# Shaping a minibinder against a site-specific integrase

The target was a site-specific integrase from Actinomycetes, or possibly a single domain of it.

Target sequence: MVSGEEEQRDLAALVVPAAGALVTTDDRWEPYRLVDREGAAVEGVASFFRELQAAGRSRATVRSYGLDLLRWFRFLWAIEVCWDRATRVEARDFCRWLLIAG

The binding site was mostly helical and mixed aromatic, aliphatic and charged side chains. An 86-residue minibinder lay across it.

Starting binder sequence: MKKFLEELLEELKKSFPAPSPIFKPIFEFQFEQALKKLKDSGDKEEAKELYKLAKEYVRKYYDSDDEDFKEFEEFFEELFEKIFEQ

Predicted starting complex, target first:
Amino acid sequence: MVSGEEEQRDLAALVVPAAGALVTTDDRWEPYRLVDREGAAVEGVASFFRELQAAGRSRATVRSYGLDLLRWFRFLWAIEVCWDRATRVEARDFCRWLLIAG
Amino acid sequence: MKKFLEELLEELKKSFPAPSPIFKPIFEFQFEQALKKLKDSGDKEEAKELYKLAKEYVRKYYDSDDEDFKEFEEFFEELFEKIFEQ
Repeated sequence: MVSGEEEQRDLAALVVPAAGALVTTDDRWEPYRLVDREGAAVEGVASFFRELQAAGRSRATVRSYGLDLLRWFRFLWAIEVCWDRATRVEARDFCRWLLIAG
Repeated sequence: MKKFLEELLEELKKSFPAPSPIFKPIFEFQFEQALKKLKDSGDKEEAKELYKLAKEYVRKYYDSDDEDFKEFEEFFEELFEKIFEQ
């Protein structure tokens, strides 16, 4: 058990499964939905997508945003951190992981 | 949340040779959720401060001529006005 350690994550050894998905829906007011590995809608993302549409962002932009958020959530799920608990450590680690995973 | 936004913006600056476009959706999502939390707790003054700080940090770390910077600013203004008009 490694509880209490302050060491950095081993990002080169980190496995980030292709969990969850960005799915299309039949609802023109919600063309895309971000779902987690249980198929449940990721909290807050549906309302965020509505804000993007209300701000005039295109359907293509919402899709692109959804794919980018999916990469962020997949990373967070792999390191077991809730998105609303992420700190500078998670932001740094995500940036480094993106460079490794390319 | 304020510390996360600061660190994300600093990492965006460091990571310009990396896939920097991915951070715009992440920052916008995290910021929007933070504002909603502050509105829900009734802490509108802290929400105003978060908005000011987010705007200042974006200006500090993005080239002001960047089209993505203008989209950040417009989204933040529209979102903040929507939240503020309750």

Helix 2 of the binder ran along target residues F48, Y65, L69, W83 and F94. Helix 1 met the target around T87, R88 and R92, while helix 4 lay near its E51 and L52.

All structures and binding outcomes here were computed, not measured. Each step altered the best design so far, called the template, and was compared with it.

## Helix 2 and the loop before it

Step 1 changed I to P at position 22 and Q to K at position 30. The predicted effect on binding was a large decrease. In the template, binder I22 rested against target D68, R71 and L98, and binder Q30 against target W83. The variant could not be placed reliably on the target. Proline may have disturbed helix 2, or lysine may have suited the tryptophan poorly, but the two effects could not be separated. Neither change was kept.

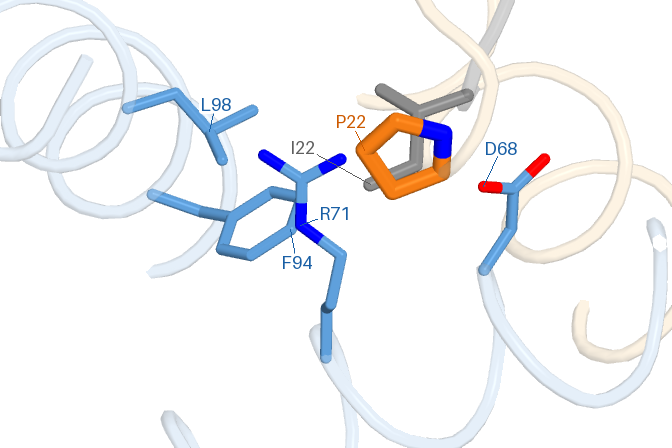
I to P at position 22, laid onto the template's pose, with the old side chain gray, the new one orange, and target D68, R71, F94 and L98 blue. Only one of the repeated predictions is pictured each time, with dashes for its possible hydrogen bonds; only those that persist from model to model count as bonds in the text.

Step 2 changed A to F at position 18 and K to Q at position 36. The variant's modelled binding paralleled that of the template, which was retained. Position 18 made no lasting contact with either side chain. Binder Q36 lacked the lysine's hydrogen bond to target S47, suggesting that this bond contributed little.

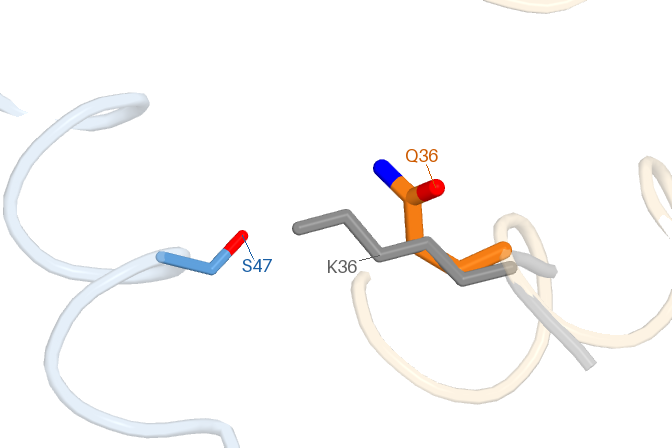
K to Q at position 36, beside target S47.

Step 3, K to D at position 24 with F to S at position 29, gave a far worse predicted binder and was discarded. Binder F29 had occupied a largely hydrophobic pocket lined by target G44, V45, F48, L69, F73 and W83, while binder K24 had hydrogen-bonded to target Y65. No dependable binding mode remained. A small polar serine would leave that pocket unfilled, a plausible cause, although the aspartate may have contributed.

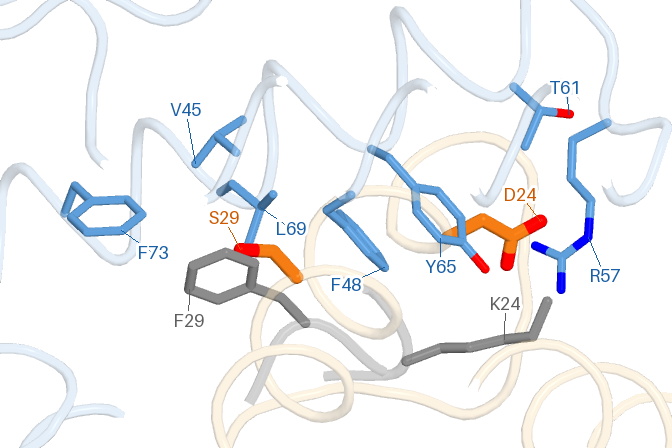
F to S at position 29 and K to D at position 24, laid onto the template's pose, with target V45, F48, R57, Y65, L69 and F73.

In step 4, changing P to A at position 19 and K to M at position 24 resulted in a predicted loss of binding, so the template stood. Methionine removed a positive charge near target R57 but gave up the hydrogen bond to target Y65. Position 19 had no stable contact before or after, though its proline may have stiffened the loop. Either change could have been responsible.

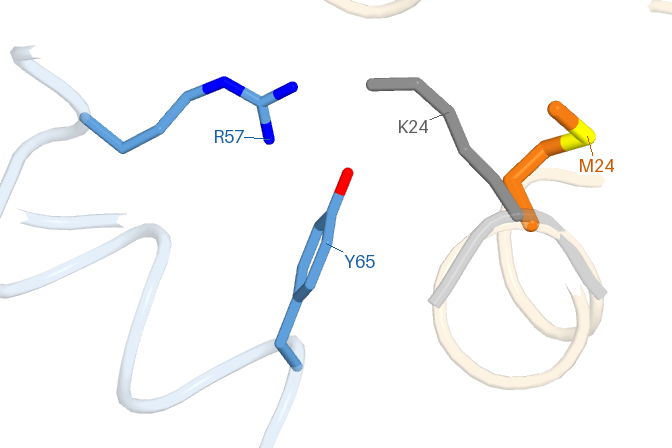
K to M at position 24, with target R57 and Y65.

Step 5, A to L at position 18 with P to A at position 25, left computed binding about the same and was not adopted. Position 18 again stayed out of the interface. Binder P25 had touched target Y65 and D68, whereas alanine reached only Y65, a loss that this template appeared to tolerate.

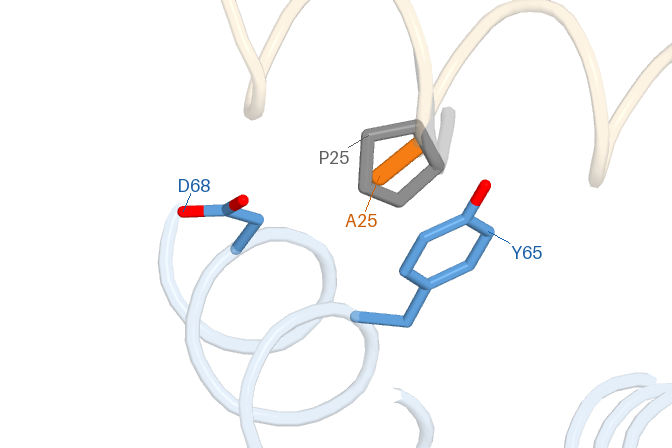
P to A at position 25, with target Y65 and D68.

Step 6 changed I to Y at position 22, and the prediction was that affinity probably differed little. Tyrosine preserved the packing against target D68, R71 and L98 and added a hydrogen bond to R71. Such a bond competes with water, which may explain why it brought no clear benefit. Isoleucine stayed.

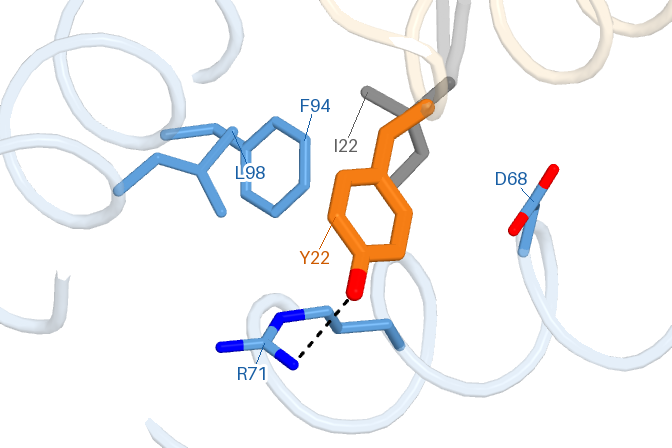
I to Y at position 22, with target D68, R71, F94 and L98.

## The central pocket and its rim

Step 7 changed F to H at position 29, and the computed effect was a large decrease in binding. Where phenylalanine had sat among the target's nonpolar side chains, histidine yielded no trustworthy pose and was rejected. Since histidine is also a flat ring, the likely problem was polarity: burying its nitrogens is costly without hydrogen-bond partners.

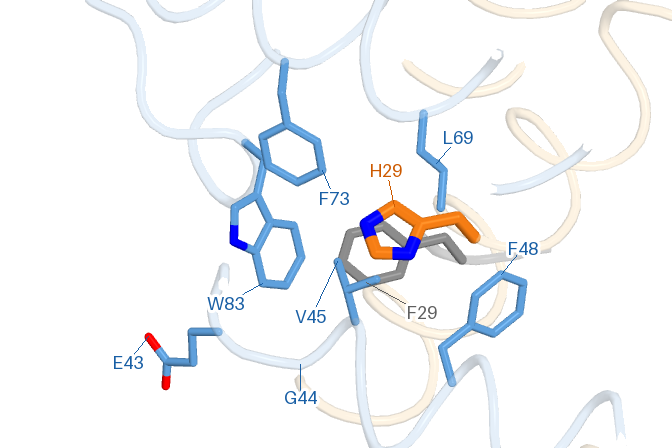
F to H at position 29, laid onto the template's pose, among target V45, F48, L69, F73 and W83.

Step 8 changed F to M at position 29, and predicted binding matched the template's. Methionine reached the same target residues as phenylalanine. The pocket therefore seemed to need hydrophobic bulk more than an aromatic ring. The template kept F29.

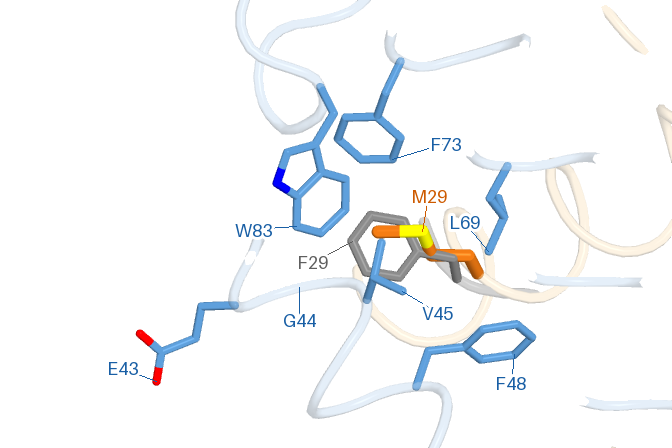
F to M at position 29, among target G44, V45, F48, L69, F73 and W83.

Step 9, E to D at position 28, gave a binder predicted to be about as good as the template and was not carried forward. The shorter acid lost the salt bridge to target R57, but it still packed against target F48 and Y65 and hydrogen-bonded to Y65. The salt bridge appeared dispensable.

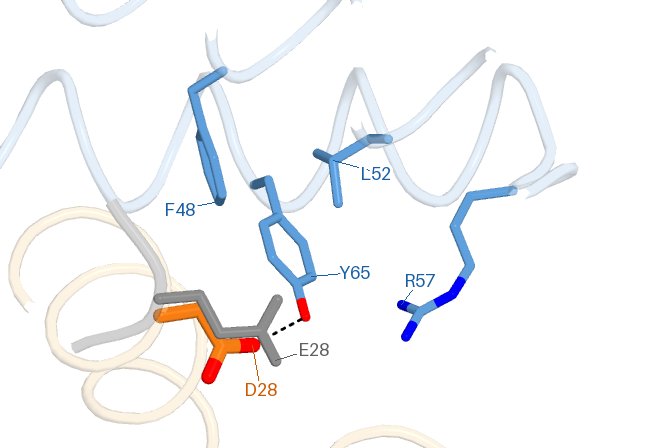
E to D at position 28, with target F48, L52, R57 and Y65.

In step 10, changing E to F at position 32 resulted in a predicted improvement in binding. The glutamate had lain against target F48 with its negative charge close to target E51. Phenylalanine spread across target S47, F48 and E51. Relief of repulsion and broader packing probably both helped, and F32 entered the template.

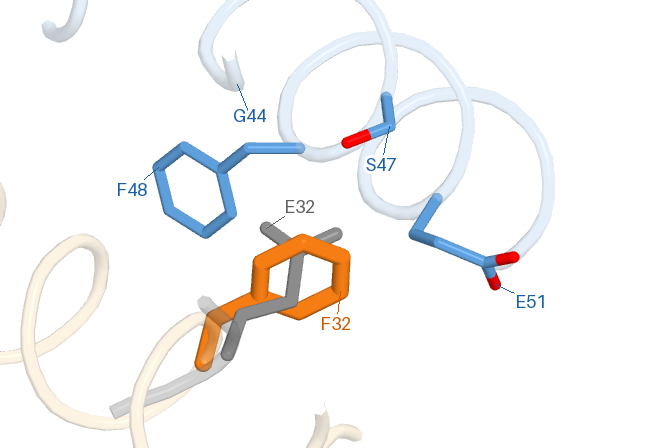
E to F at position 32, with target G44, S47, F48 and E51.

Step 11, F to L at both positions 4 and 29, left modelled binding essentially unchanged. In helix 1, binder F4 had touched target W72, A86 and T87, while leucine reached only T87. Binder L29 held the pocket contacts apart from target G44, again suggesting that a sizeable nonpolar side chain could serve there. Both phenylalanines stayed.

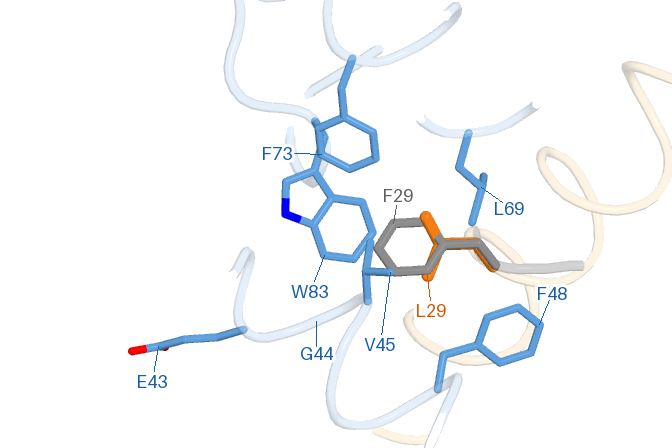
F to L at position 29, among target V45, F48, L69, F73 and W83.

## Helix 4 alongside helix 2

Step 12 changed E to F at position 78 and L to V at position 79, and the prediction pointed to a probable gain in affinity. Binder E78 had made no lasting contact, but phenylalanine reached target A54 and A55, whose small nonpolar side chains let a ring lie close. Binder V79 only grazed target E51, against which leucine had packed. The new ring was the likelier source of the gain, though it was not tested alone. Both changes joined the template.

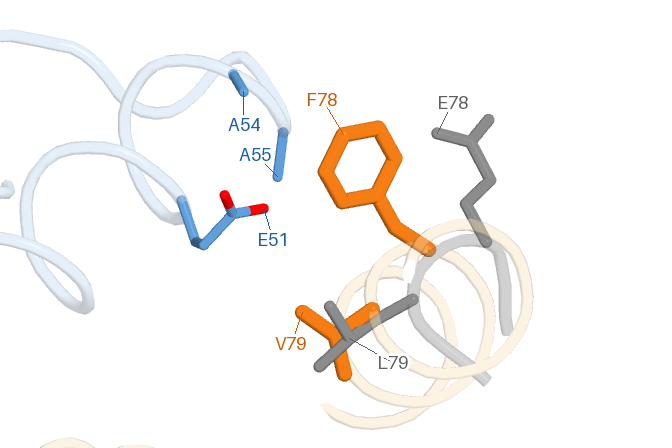
E to F at position 78 and L to V at position 79, with target E51, A54 and A55.

Step 13 changed F to M at both positions 29 and 78. The predicted effect was a decrease in binding, and the pair was dropped. Binder M29 kept target F48 and L69 but lost V45, F73 and W83, fitting less fully than in step 8. Binder M78 touched target E51 and A55 in place of A54 and A55. Poorer packing at either site could have mattered, so methionine's earlier tolerance was no guarantee in a new setting.

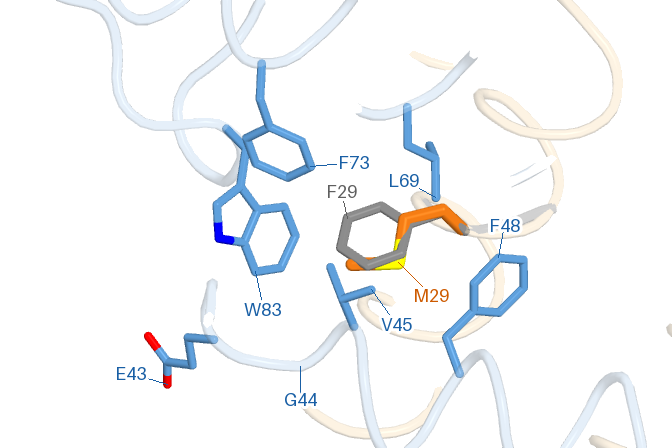
F to M at position 29, with target V45, F48, L69, F73 and W83.

Step 14 changed F to M at position 23 and P to A at position 25. In modelled binding the variant underperformed the template, which stood. Binder M23 kept the phenylalanine's contacts with target F94 and C95 but missed L98, and binder A25 again lost target D68. The alanine had been tolerated in step 5, so the cost may have come from position 23 or from the two losses together.

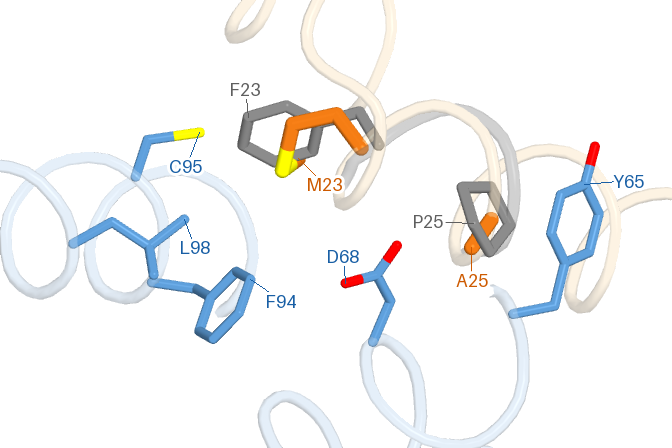
P to A at position 25 and F to M at position 23, with target Y65, D68, F94, C95 and L98.

Step 15, P to F at position 25 with F to K at position 32, gave a far worse predicted binder and was set aside. The complex could no longer be modelled with confidence. A bulky ring may not have fitted where proline met target Y65 and D68. Lysine, although opposite in charge to target E51, may also have been a poor substitute for the ring covering target F48.

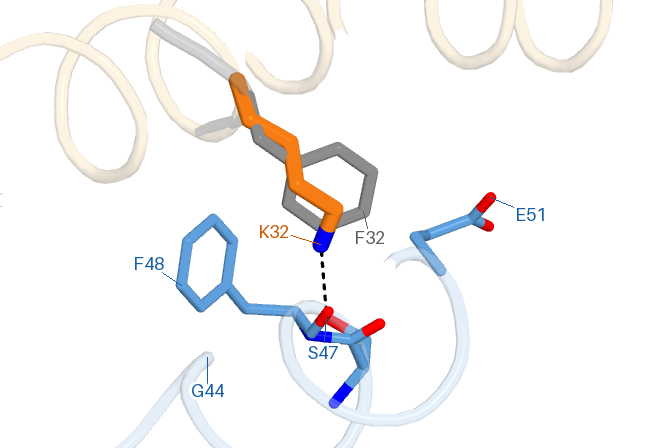
F to K at position 32, with target G44, S47, F48 and E51.

Step 16, E to K at position 6 with K to H at position 82, strengthened predicted binding, and both changes were carried forward. Position 6 had no stable target contact in either form. Binder H82 packed against target E51 as lysine had, with a hydrogen bond replacing the salt bridge. Elsewhere, binder E10 gained a salt bridge to target R88, binder S15 met target C95, and binder F75 met target R57. The contacts at the changed positions did not clearly explain the gain, which may have reflected a small shift across the interface.

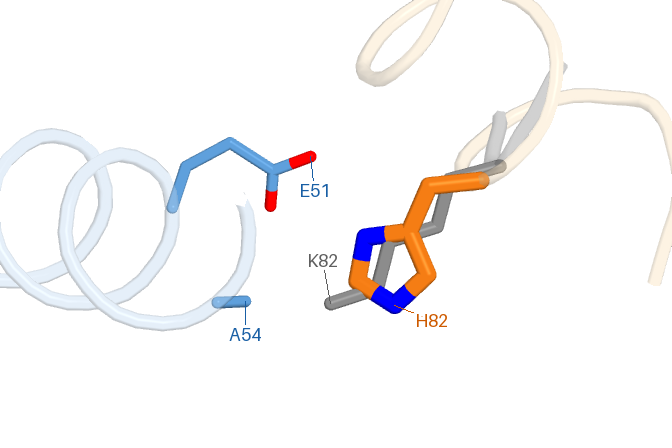
K to H at position 82, with target E51 and A54.

Step 17 changed I to L at position 22 and P to A at position 25, and the prediction indicated a probable loss of affinity. Leucine touched target D68, R71, F94 and L98, just as isoleucine had. Alanine once more lost target D68, and binder M1 parted from target W83. Proline may have mattered more in the later templates, or leucine's different branching may have fitted less snugly. Neither change was kept.

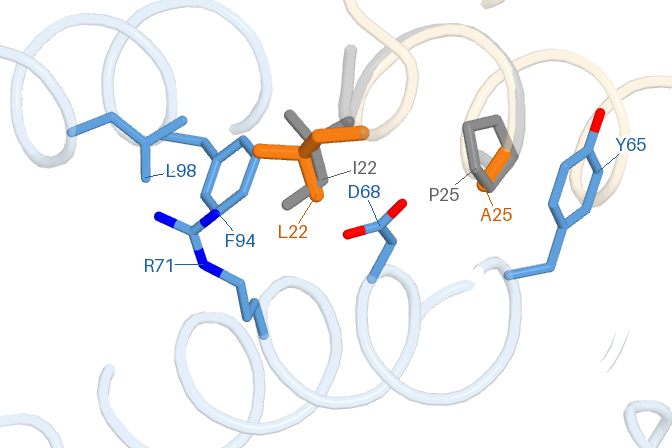
I to L at position 22 and P to A at position 25, with target Y65, D68, R71, F94 and L98.

Step 18 changed E to Y at position 28 and K to S at position 36. The computed effect was a large decrease in binding, and the template stood. Binder Y28 still lay against target F48 and Y65 but lost both the salt bridge to R57 and the hydrogen bond to Y65, interactions that binder E71 took up. Binder S36 lacked the bond to target S47. Steps 2 and 9 had tolerated losing the S47 bond and the salt bridge separately, so tyrosine's bulk or its missing bond to Y65 was the likelier cause, although neither was isolated.

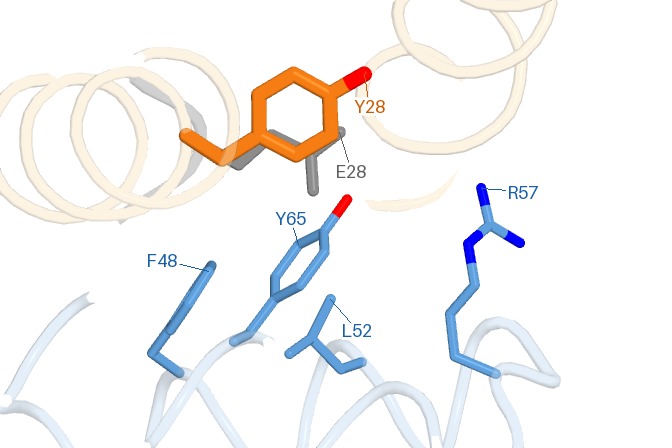
E to Y at position 28, with target F48, L52, R57 and Y65.

## The whole interface

The best design was the template from step 16. It carried E to K at position 6, E to F at positions 32 and 78, L to V at position 79 and K to H at position 82. It was predicted to bind far better than the starting design, with a confidently modelled interface.

Final binder sequence: MKKFLKELLEELKKSFPAPSPIFKPIFEFQFFQALKKLKDSGDKEEAKELYKLAKEYVRKYYDSDDEDFKEFEEFFEFVFEHIFEQ

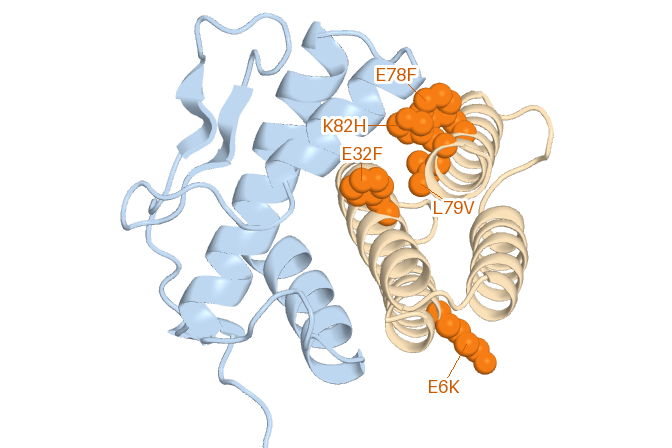
The final complex, with the target pale blue, the binder pale orange and the side chains that differ from the start shown as orange spheres.

The predictions favored a large hydrophobic side chain at binder position 29, in the pocket formed by target V45, F48, L69, F73 and W83. Phenylalanine served throughout, while leucine and methionine each matched it in one setting. They also favored extending the nonpolar surface, with binder F32 over target F48 and E51, and binder F78, introduced with V79, against target A54 and A55. Binder H82, facing target E51, was favored in combination with binder K6.

Along helix 2, the predictions supported an acid at position 28 that could hydrogen-bond to target Y65, proline at 25, and isoleucine or tyrosine at 22. Keeping binder F23 and K24 was the safer course, whereas positions 4 and 18 appeared more permissive. The clearest things to avoid were a polar residue at 29 and a negative charge at 32. Proline at 22, aromatic rings at 25 or 28, and lysine at 32 were also suspect, since each belonged to a pair of changes that sharply weakened predicted binding.